# Minibinder design against a DUF1365 family protein

The target was a DUF1365 family protein from Gammaproteobacteria.

Target sequence: MNKPWLYKGRVGHARLGEKQNAFVYNSFFICFPLSQRQQLASRLFSVNRWNLFSWHEKDHGDGVDAQQWIRTLFTKHGATAVDGEIYLQAMPRIFGYVFNPVSFWYGHDRQGQLRAVLCEVRNTFGEQHRYLLQAPDQAVITDATALHSEKVFHVSPFYPVSGEYRFRFTGSAQTRRVAIDYWQADVLALKTYVSGKACELTDQHILTTLMQLGWTTVMVVWRIHWQALRLWLKGVTFHRKPSPPSLETTR

Starting binder sequence: SREEMEREKREAIIEFLIYAEYLKEKFLEFKKKGKKEDAENVLTIYETLKKAYAFRIKKIEEKYSQ

Predicted complex (target, then binder):
């Protein structure tokens, strides 16, 4: 466990209420001990440098020293039970692009028990939103622990920026799952989960992960590469594009 | 069916070509900036992907030959 792992899995979203919809897509993430972050490096994976996959301190915390920053933050906000290793769960950059700007910082005590989690979200406009999650009296966080946050996300001018997020961290080192429920006026409005099953962080698994993610997912993030699109249109007949998942259901 | 095999192969080829075009641009960018090690790594990634997609196409052909 005291080393980096690659997690292959899925993200699910379900909007509840009168306009219900749901979708699931393939995803992945890494989870690694901050003290061992150089163990991420391989031929196809770099730390603070461009590669097929890469992890960059610039994407997290203060962008300079992830370990010092998270320790200072936990101390400043009274998460003093965090005196052991800190694990960071994040999606690495793919071809230098950030795909998923959500990170989870898992703060452990000296016995390896989870005592606090920081959820850090960066949007495409450079805004940063952070939620420090702790059980009452800094109790150990287990599968049964529901964690509450009133932090407001400023996502879009057309969406209300109010409500409460409730987090649940379940699974083991081999299978990780984060459930994120959004409540508005005591009504459950949105359910989200992120899950993954561990595999060795190897160049072969990096390649298979890229292929399982698929080029259409990569192209959504690559919205700026007109030359790649031009080559695709010039050189290949494309009768069918993958249909997006059904996003709208009416009853 | 043969039509399904050809579709899967075309999709794999399209993926590789899109990545190859991006890597060509990245190589030129690193060369212009004088970043020789990064430019050499781009070539390594290109060759690695080329082999991986060739293998994927071979596996697709084996899948439909049974």

All structures here were predicted, and the binding outcomes were computed from them rather than measured.

Trial 1. With D38N in the sequence, predicted affinity was about unchanged. Binder Asp38, in the second helix, had formed a salt bridge with target Arg49, whereas Asn38 only grazed Arg49 and Trp50. Binder Asn41 gained a hydrogen bond to the target's Trp50 backbone, which may have offset the loss. The starting sequence remained the working design.

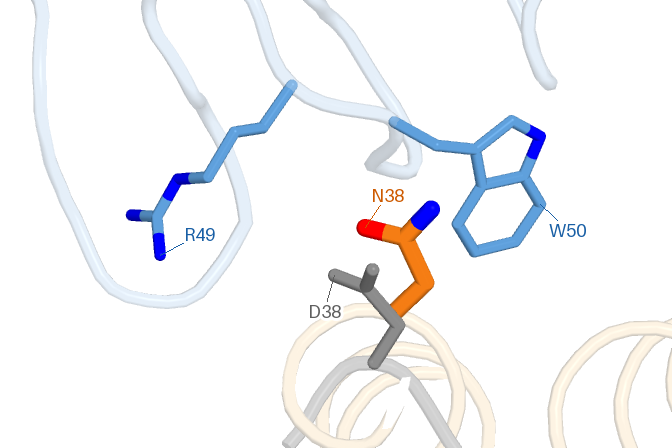
D38N beside target Arg49 and Trp50, with the old side chain in gray, the new one in orange and target residues in blue. In every panel, a dashed line is a polar contact in that particular model; the text counts only contacts that most of the models share.

Trial 2. The I18A+Y22F+D38N+K59R variant was predicted to associate more readily than the working design, and replaced it. In the binder's first helix, Ala18 kept contact with target Trp215 but not Trp222. Binder Phe22 still lay against target Phe95 and Tyr97, without the tyrosine's Trp222 contact or its hydrogen bonds to Trp50 and the Phe95 backbone. Binder Asn38 rested on target Trp50, and Arg59 made no lasting contact. These contacts did not clearly explain the gain, and no single change could be credited.

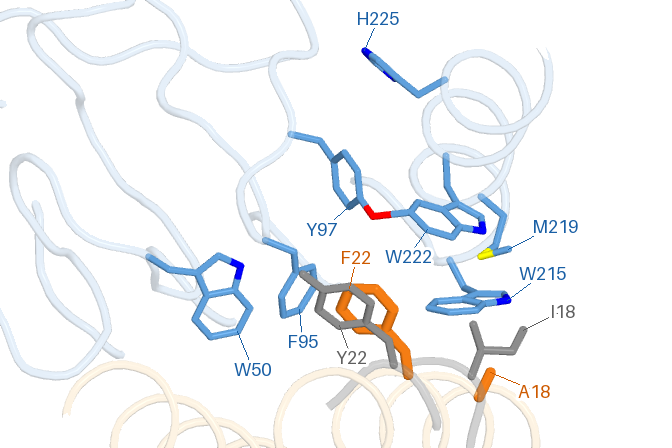
Y22F and I18A, with target residues including Trp50, Phe95, Tyr97, Trp215 and Trp222.

Trial 3. Here E37D+V42T+A52V+Y53L was examined, and modelled binding was essentially unaffected. Binder Asp37 preserved the salt bridge to target Arg49, and Thr42, similar in shape to valine, stayed against target Trp50. Binder Leu53 lost the tyrosine's contact with target Met211, while Val52 reached target Leu207, perhaps in compensation. The changes were not kept.

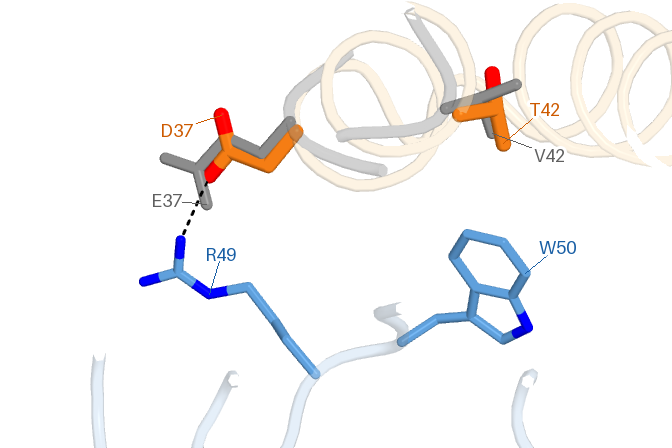
E37D and V42T near target Arg49 and Trp50.

Trial 4. A18I+F22Y+N38E+Y53F counted as neutral for predicted binding and was not carried forward. Binder Tyr22 regained its hydrogen bond to the target's Phe95 backbone and its contact with Trp222. Binder Ile18, Glu38 and Phe53 met target Trp215, Trp50 and Met211 respectively, as their predecessors had. Restoring Ile18 and Tyr22 had no evident cost in this combination, so the source of trial 2's gain stayed uncertain.

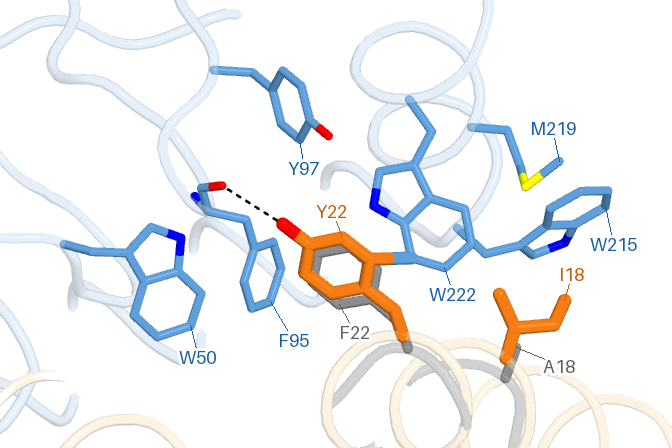
F22Y and A18I, with target residues including Phe95, Tyr97, Trp215 and Trp222.

Trial 5. What I45V did to predicted binding was improve it, and the change joined the working design. Binder Ile45, in the second helix, had touched target Trp50, Asn51, Leu52 and Phe95; the smaller valine kept only Trp50 and Leu52. New hydrogen bonds linked binder Asn38 to the target's Trp50 backbone and binder Asn41 to target Ser46. Binder Leu23 reached target Trp50, though some packing was lost elsewhere. Trimming the side chain may have let neighbouring polar groups settle closer to the target.

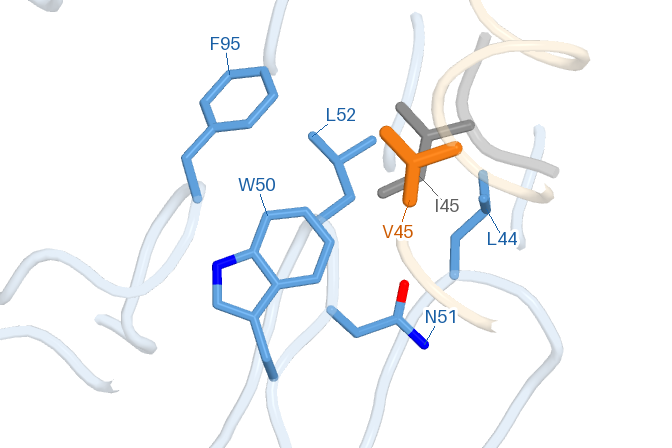
I45V among target Leu44, Trp50, Asn51, Leu52 and Phe95.

Trial 6. Once F22Y+N38E+N41D+S65E was in place, computed affinity was lower, and the set was dropped. Binder Asp41 formed a salt bridge with target Arg49 in place of the asparagine's hydrogen bonds to Ser46 and the Trp50 backbone. Binder Glu38 also lost its hold on that backbone, Tyr22 bonded to the target's Phe95 backbone, and Glu65 stayed out of contact. Since F22Y and N38E had been tolerated in trial 4, N41D was a plausible cause, although that comparison predated Val45.

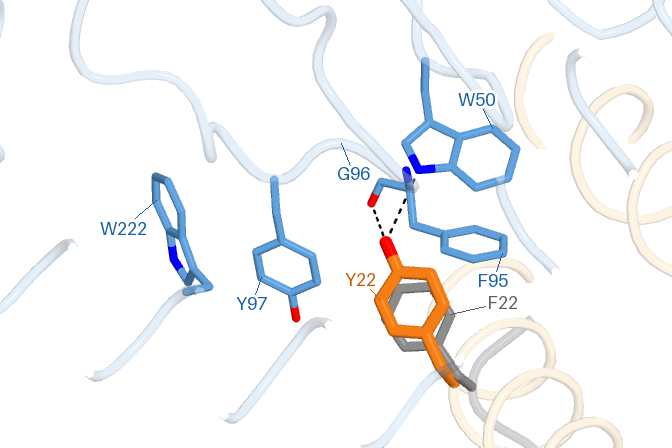
F22Y with target Trp50, Phe95, Gly96, Tyr97 and Trp222.

Trial 7. The Y19D+E25T+N41M+T44N variant was expected to associate far less readily and was discarded. It could not be placed reliably on the target, so only the former contacts offered clues. Binder Tyr19 had leaned on target Phe95, Thr44 had met target Arg43, and Glu25 had just brushed target Trp222. Putting a charge beside Phe95, or replacing the hydrogen-bonding amide of binder Asn41 with methionine, could each have contributed.

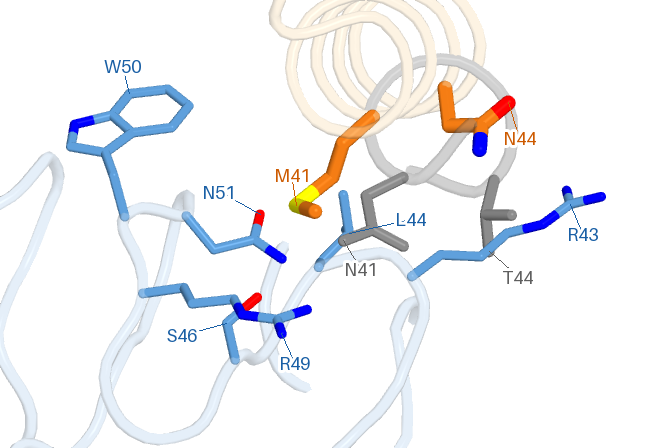
N41M and T44N near target Arg43, Leu44, Ser46, Arg49, Trp50 and Asn51.

Trial 8. This trial examined E15Q+A18F+N38D+Y53F, which left predicted binding about the same and was not adopted. Binder Gln15 stayed on target Trp215, and the larger Phe18 spanned target Trp215 and Trp222. Binder Asp38 kept the hydrogen bond to the target's Trp50 backbone, and Phe53 remained against target Met211. Position 18 appeared to have room for a ring without clearly benefiting from one.

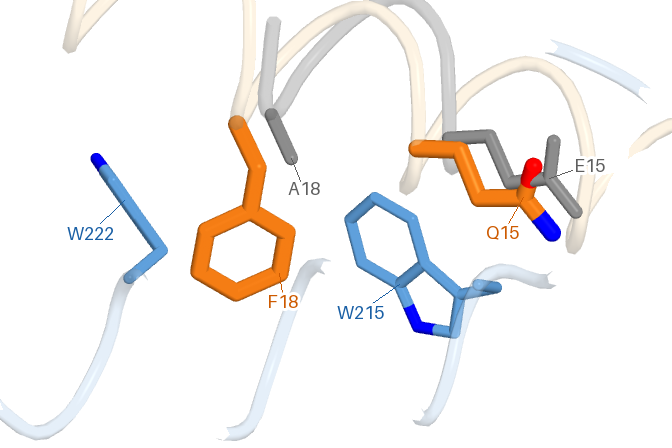
A18F and E15Q beside target Trp215 and Trp222.

Trial 9. E29W+N38T+V45K+T48V amounted to a large downgrade in modelled binding, gave no dependable bound arrangement and was set aside. Binder Val45 had sat against target Trp50 and Leu52, and Thr48 against target Leu44 and Leu207, while Glu29 had lacked a steady partner. A long, charged lysine probably fitted poorly at a hydrophobic spot where valine had outranked isoleucine, though the other changes could have shared the blame.

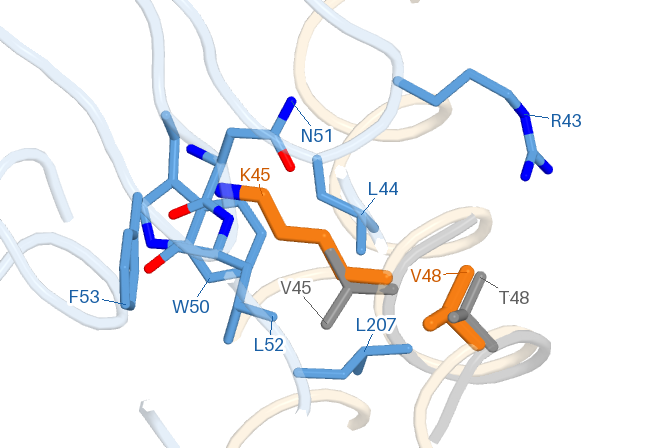
V45K and T48V laid onto the working design's pose, with target residues including Leu44, Trp50, Leu52 and Leu207.

Trial 10. S65A did essentially nothing to predicted binding and was not kept. Neither serine nor alanine at this loop position, near the binder's C-terminus, made a lasting contact with the target.

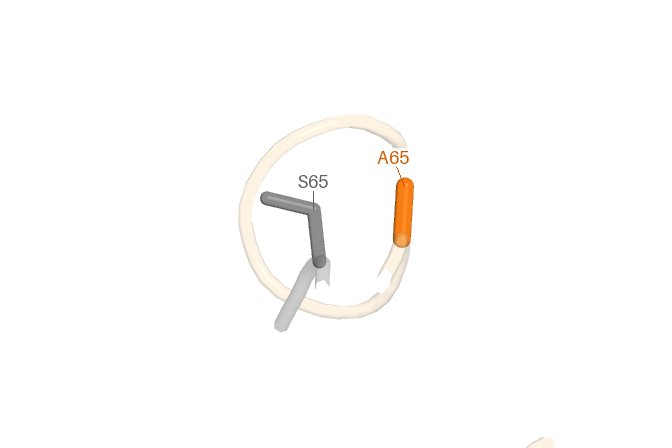
S65A, with no target residue close enough to be drawn.

Trial 11. With E25Q+E29K+E37Y+Y53L in the sequence, expected affinity was lower, so the working design stood. Binder Tyr37 still touched target Arg49 but could not form the glutamate's salt bridge, and Leu53 lost contact with target Met211. Binder Gln25 and Lys29 had no steady partners. The missing salt bridge was a likely contributor. Y53L might also have mattered, since it had been tolerated in trial 3 alongside Val52, which was absent here.

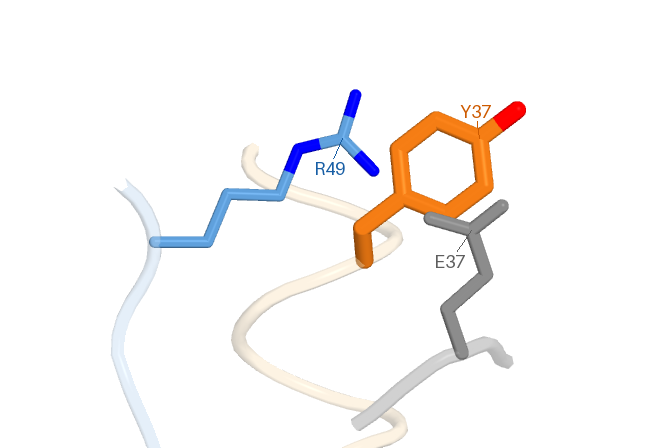
E37Y beside target Arg49.

Trial 12. The V42A variant was predicted to associate about as readily as the working design and was not retained. Binder Ala42 still reached target Trp50, although binder Val45 lost its contact with that residue. A methyl group seemed sufficient at position 42.

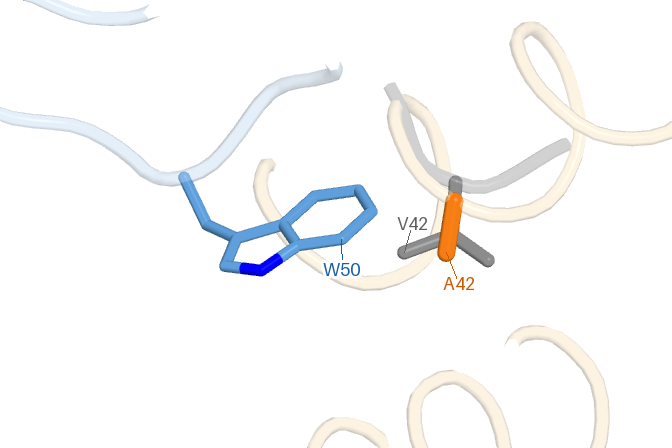
V42A beside target Trp50.

Trial 13. When F30N+K33Q+N41Y+V42N was examined, computed binding was greatly diminished, and the set was rejected. Its placement on the target was too uncertain to show new contacts. Binder Phe30 and Val42 had both rested against target Trp50, and Asn41 had bonded to its backbone, while Lys33 had made no stable contact. Polar asparagines may have spoiled the hydrophobic surroundings of Trp50, and a bulky tyrosine may have crowded the target's loop.

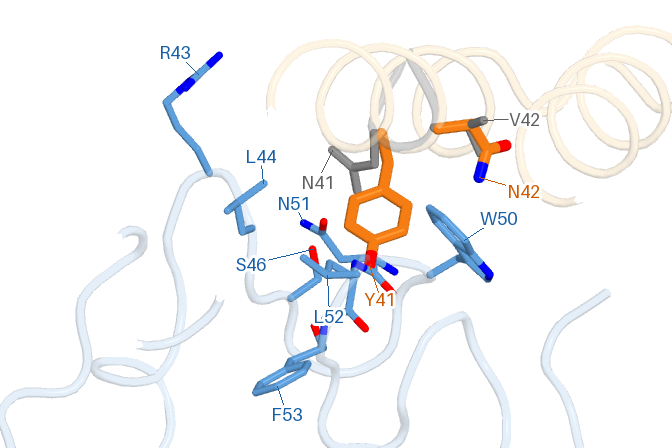
N41Y and V42N laid onto the working design's pose, with target residues including Ser46, Trp50, Asn51 and Leu52.

Trial 14. E15H+Y19K+L23I+Y53A was a steep downgrade for predicted binding and was not taken up. The binder shifted: its His15 and Ala18 no longer held target Trp215, and its Ala53 did not reach target Met211. Binder Lys19 and Ile23 still touched target Phe95, but Ile23 lacked the leucine's contact with target Trp50. Lost hydrophobic packing probably contributed, and, as in trial 7, a charged residue had replaced binder Tyr19.

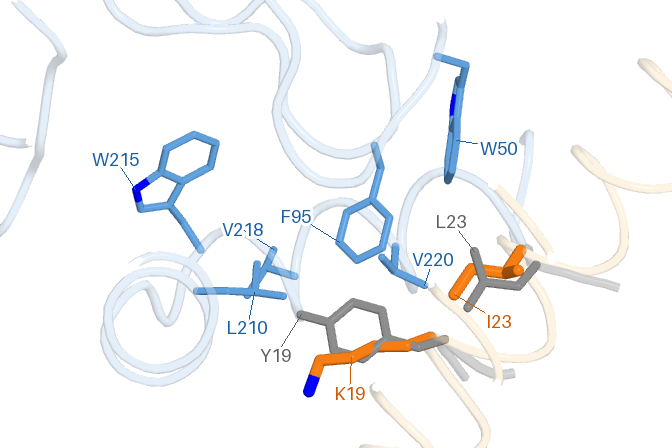
Y19K and L23I, with target residues including Trp50, Phe95, Leu210 and Trp215.

Trial 15. T48S made essentially no difference to modelled binding and was left out. Binder Ser48 met target Leu44 and Leu207 as threonine had, suggesting that the methyl group was dispensable. Binder Leu49 and Ala52 also reached target Leu207, and Tyr19 reached target Leu210, with no evident benefit.

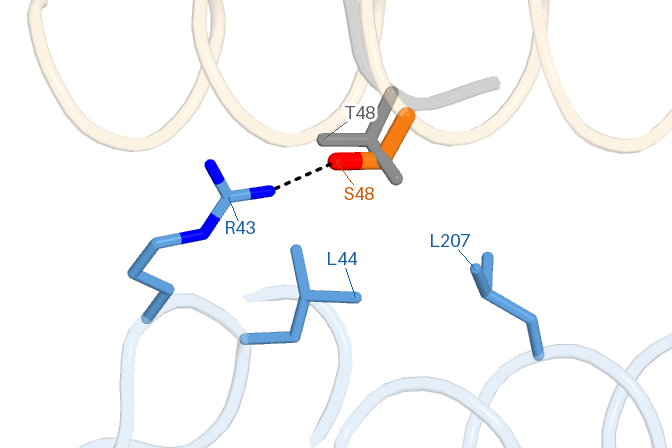
T48S near target Arg43, Leu44 and Leu207.

Trial 16. Once K35D was introduced, predicted affinity was about unchanged, and the working design stayed as it was. Lys35, in the loop between the binder's helices, had lacked a steady partner, whereas Asp35 formed a salt bridge with target Arg49. Binder Asn41 meanwhile lost its hydrogen bond to target Ser46. These effects may have cancelled, or Arg49 may already have been well served by binder Glu37.

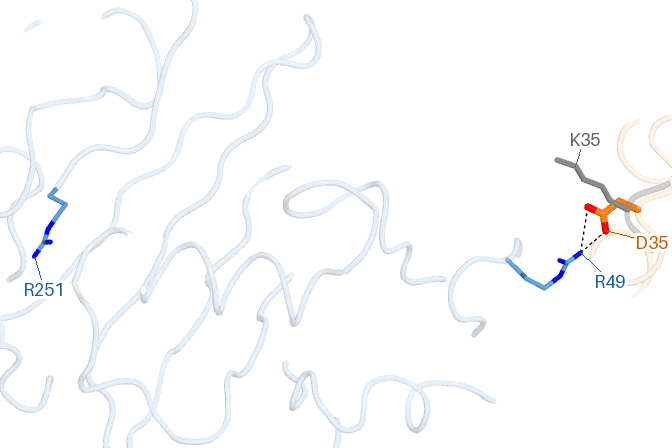
K35D with target Arg49 and Arg251.

Trial 17. The F22H+L23Y+F30E+N41R variant was computed to associate far less readily and was not kept. Binder His22 retained target Trp222 but lost Phe95 and Tyr97, while Tyr23 kept the leucine's partners. Binder Glu30 and Asn38 both lost contact with target Trp50. Binder Arg41 still bonded to the Trp50 backbone but brought a positive charge close to target Arg49. Weaker aromatic packing and charge repulsion were both plausible causes.

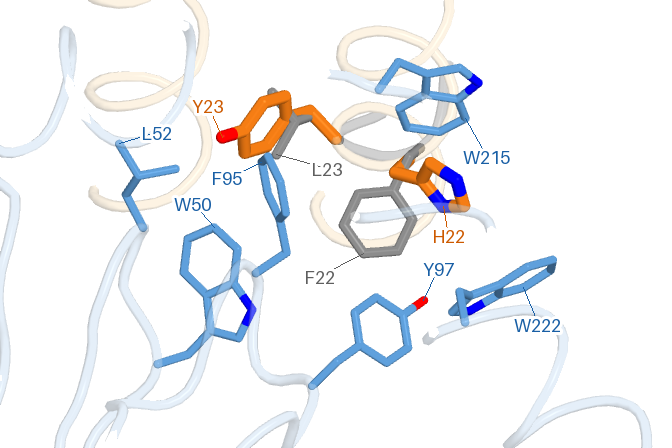
F22H and L23Y, with target residues including Trp50, Phe95, Tyr97 and Trp222.

The best predicted design overall came from trial 5 and carried I18A+Y22F+D38N+I45V+K59R relative to the start.

Final binder sequence: SREEMEREKREAIIEFLAYAEFLKEKFLEFKKKGKKENAENVLTVYETLKKAYAFRIKRIEEKYSQ

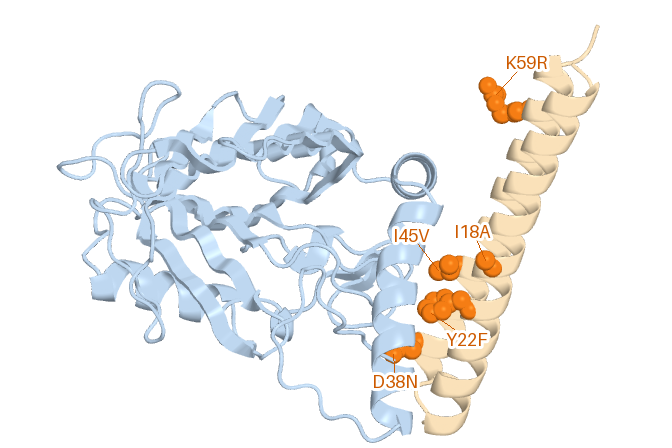
The whole final complex, with the target in pale blue, the binder in pale orange and side chains that differ from the start as orange spheres.

The predictions favored a binder that covered the target's aromatic residues with hydrophobic side chains. Binder Tyr19, Phe22, Leu23 and Leu49 met target Phe95, while binder Leu23, Phe30, Val42 and Val45 surrounded target Trp50. Valine over isoleucine at position 45 was the only gain traced to a single change. Beside this patch, the predictions favored asparagine at binder position 41, bonding to target Ser46 and the Trp50 backbone, and an acidic residue at 37, facing target Arg49. Tyrosine or phenylalanine at binder position 53 maintained contact with target Met211. Binder position 18 tolerated small or large hydrophobic residues, and 42 and 48 tolerated smaller side chains.

The predictions disfavored variants that put charge at binder positions 19, 30 or 45, placed histidine at 22 or asparagine at 30, removed the acid at 37, or replaced Asn41. Each of those changes came with others, so their individual costs remained inferences.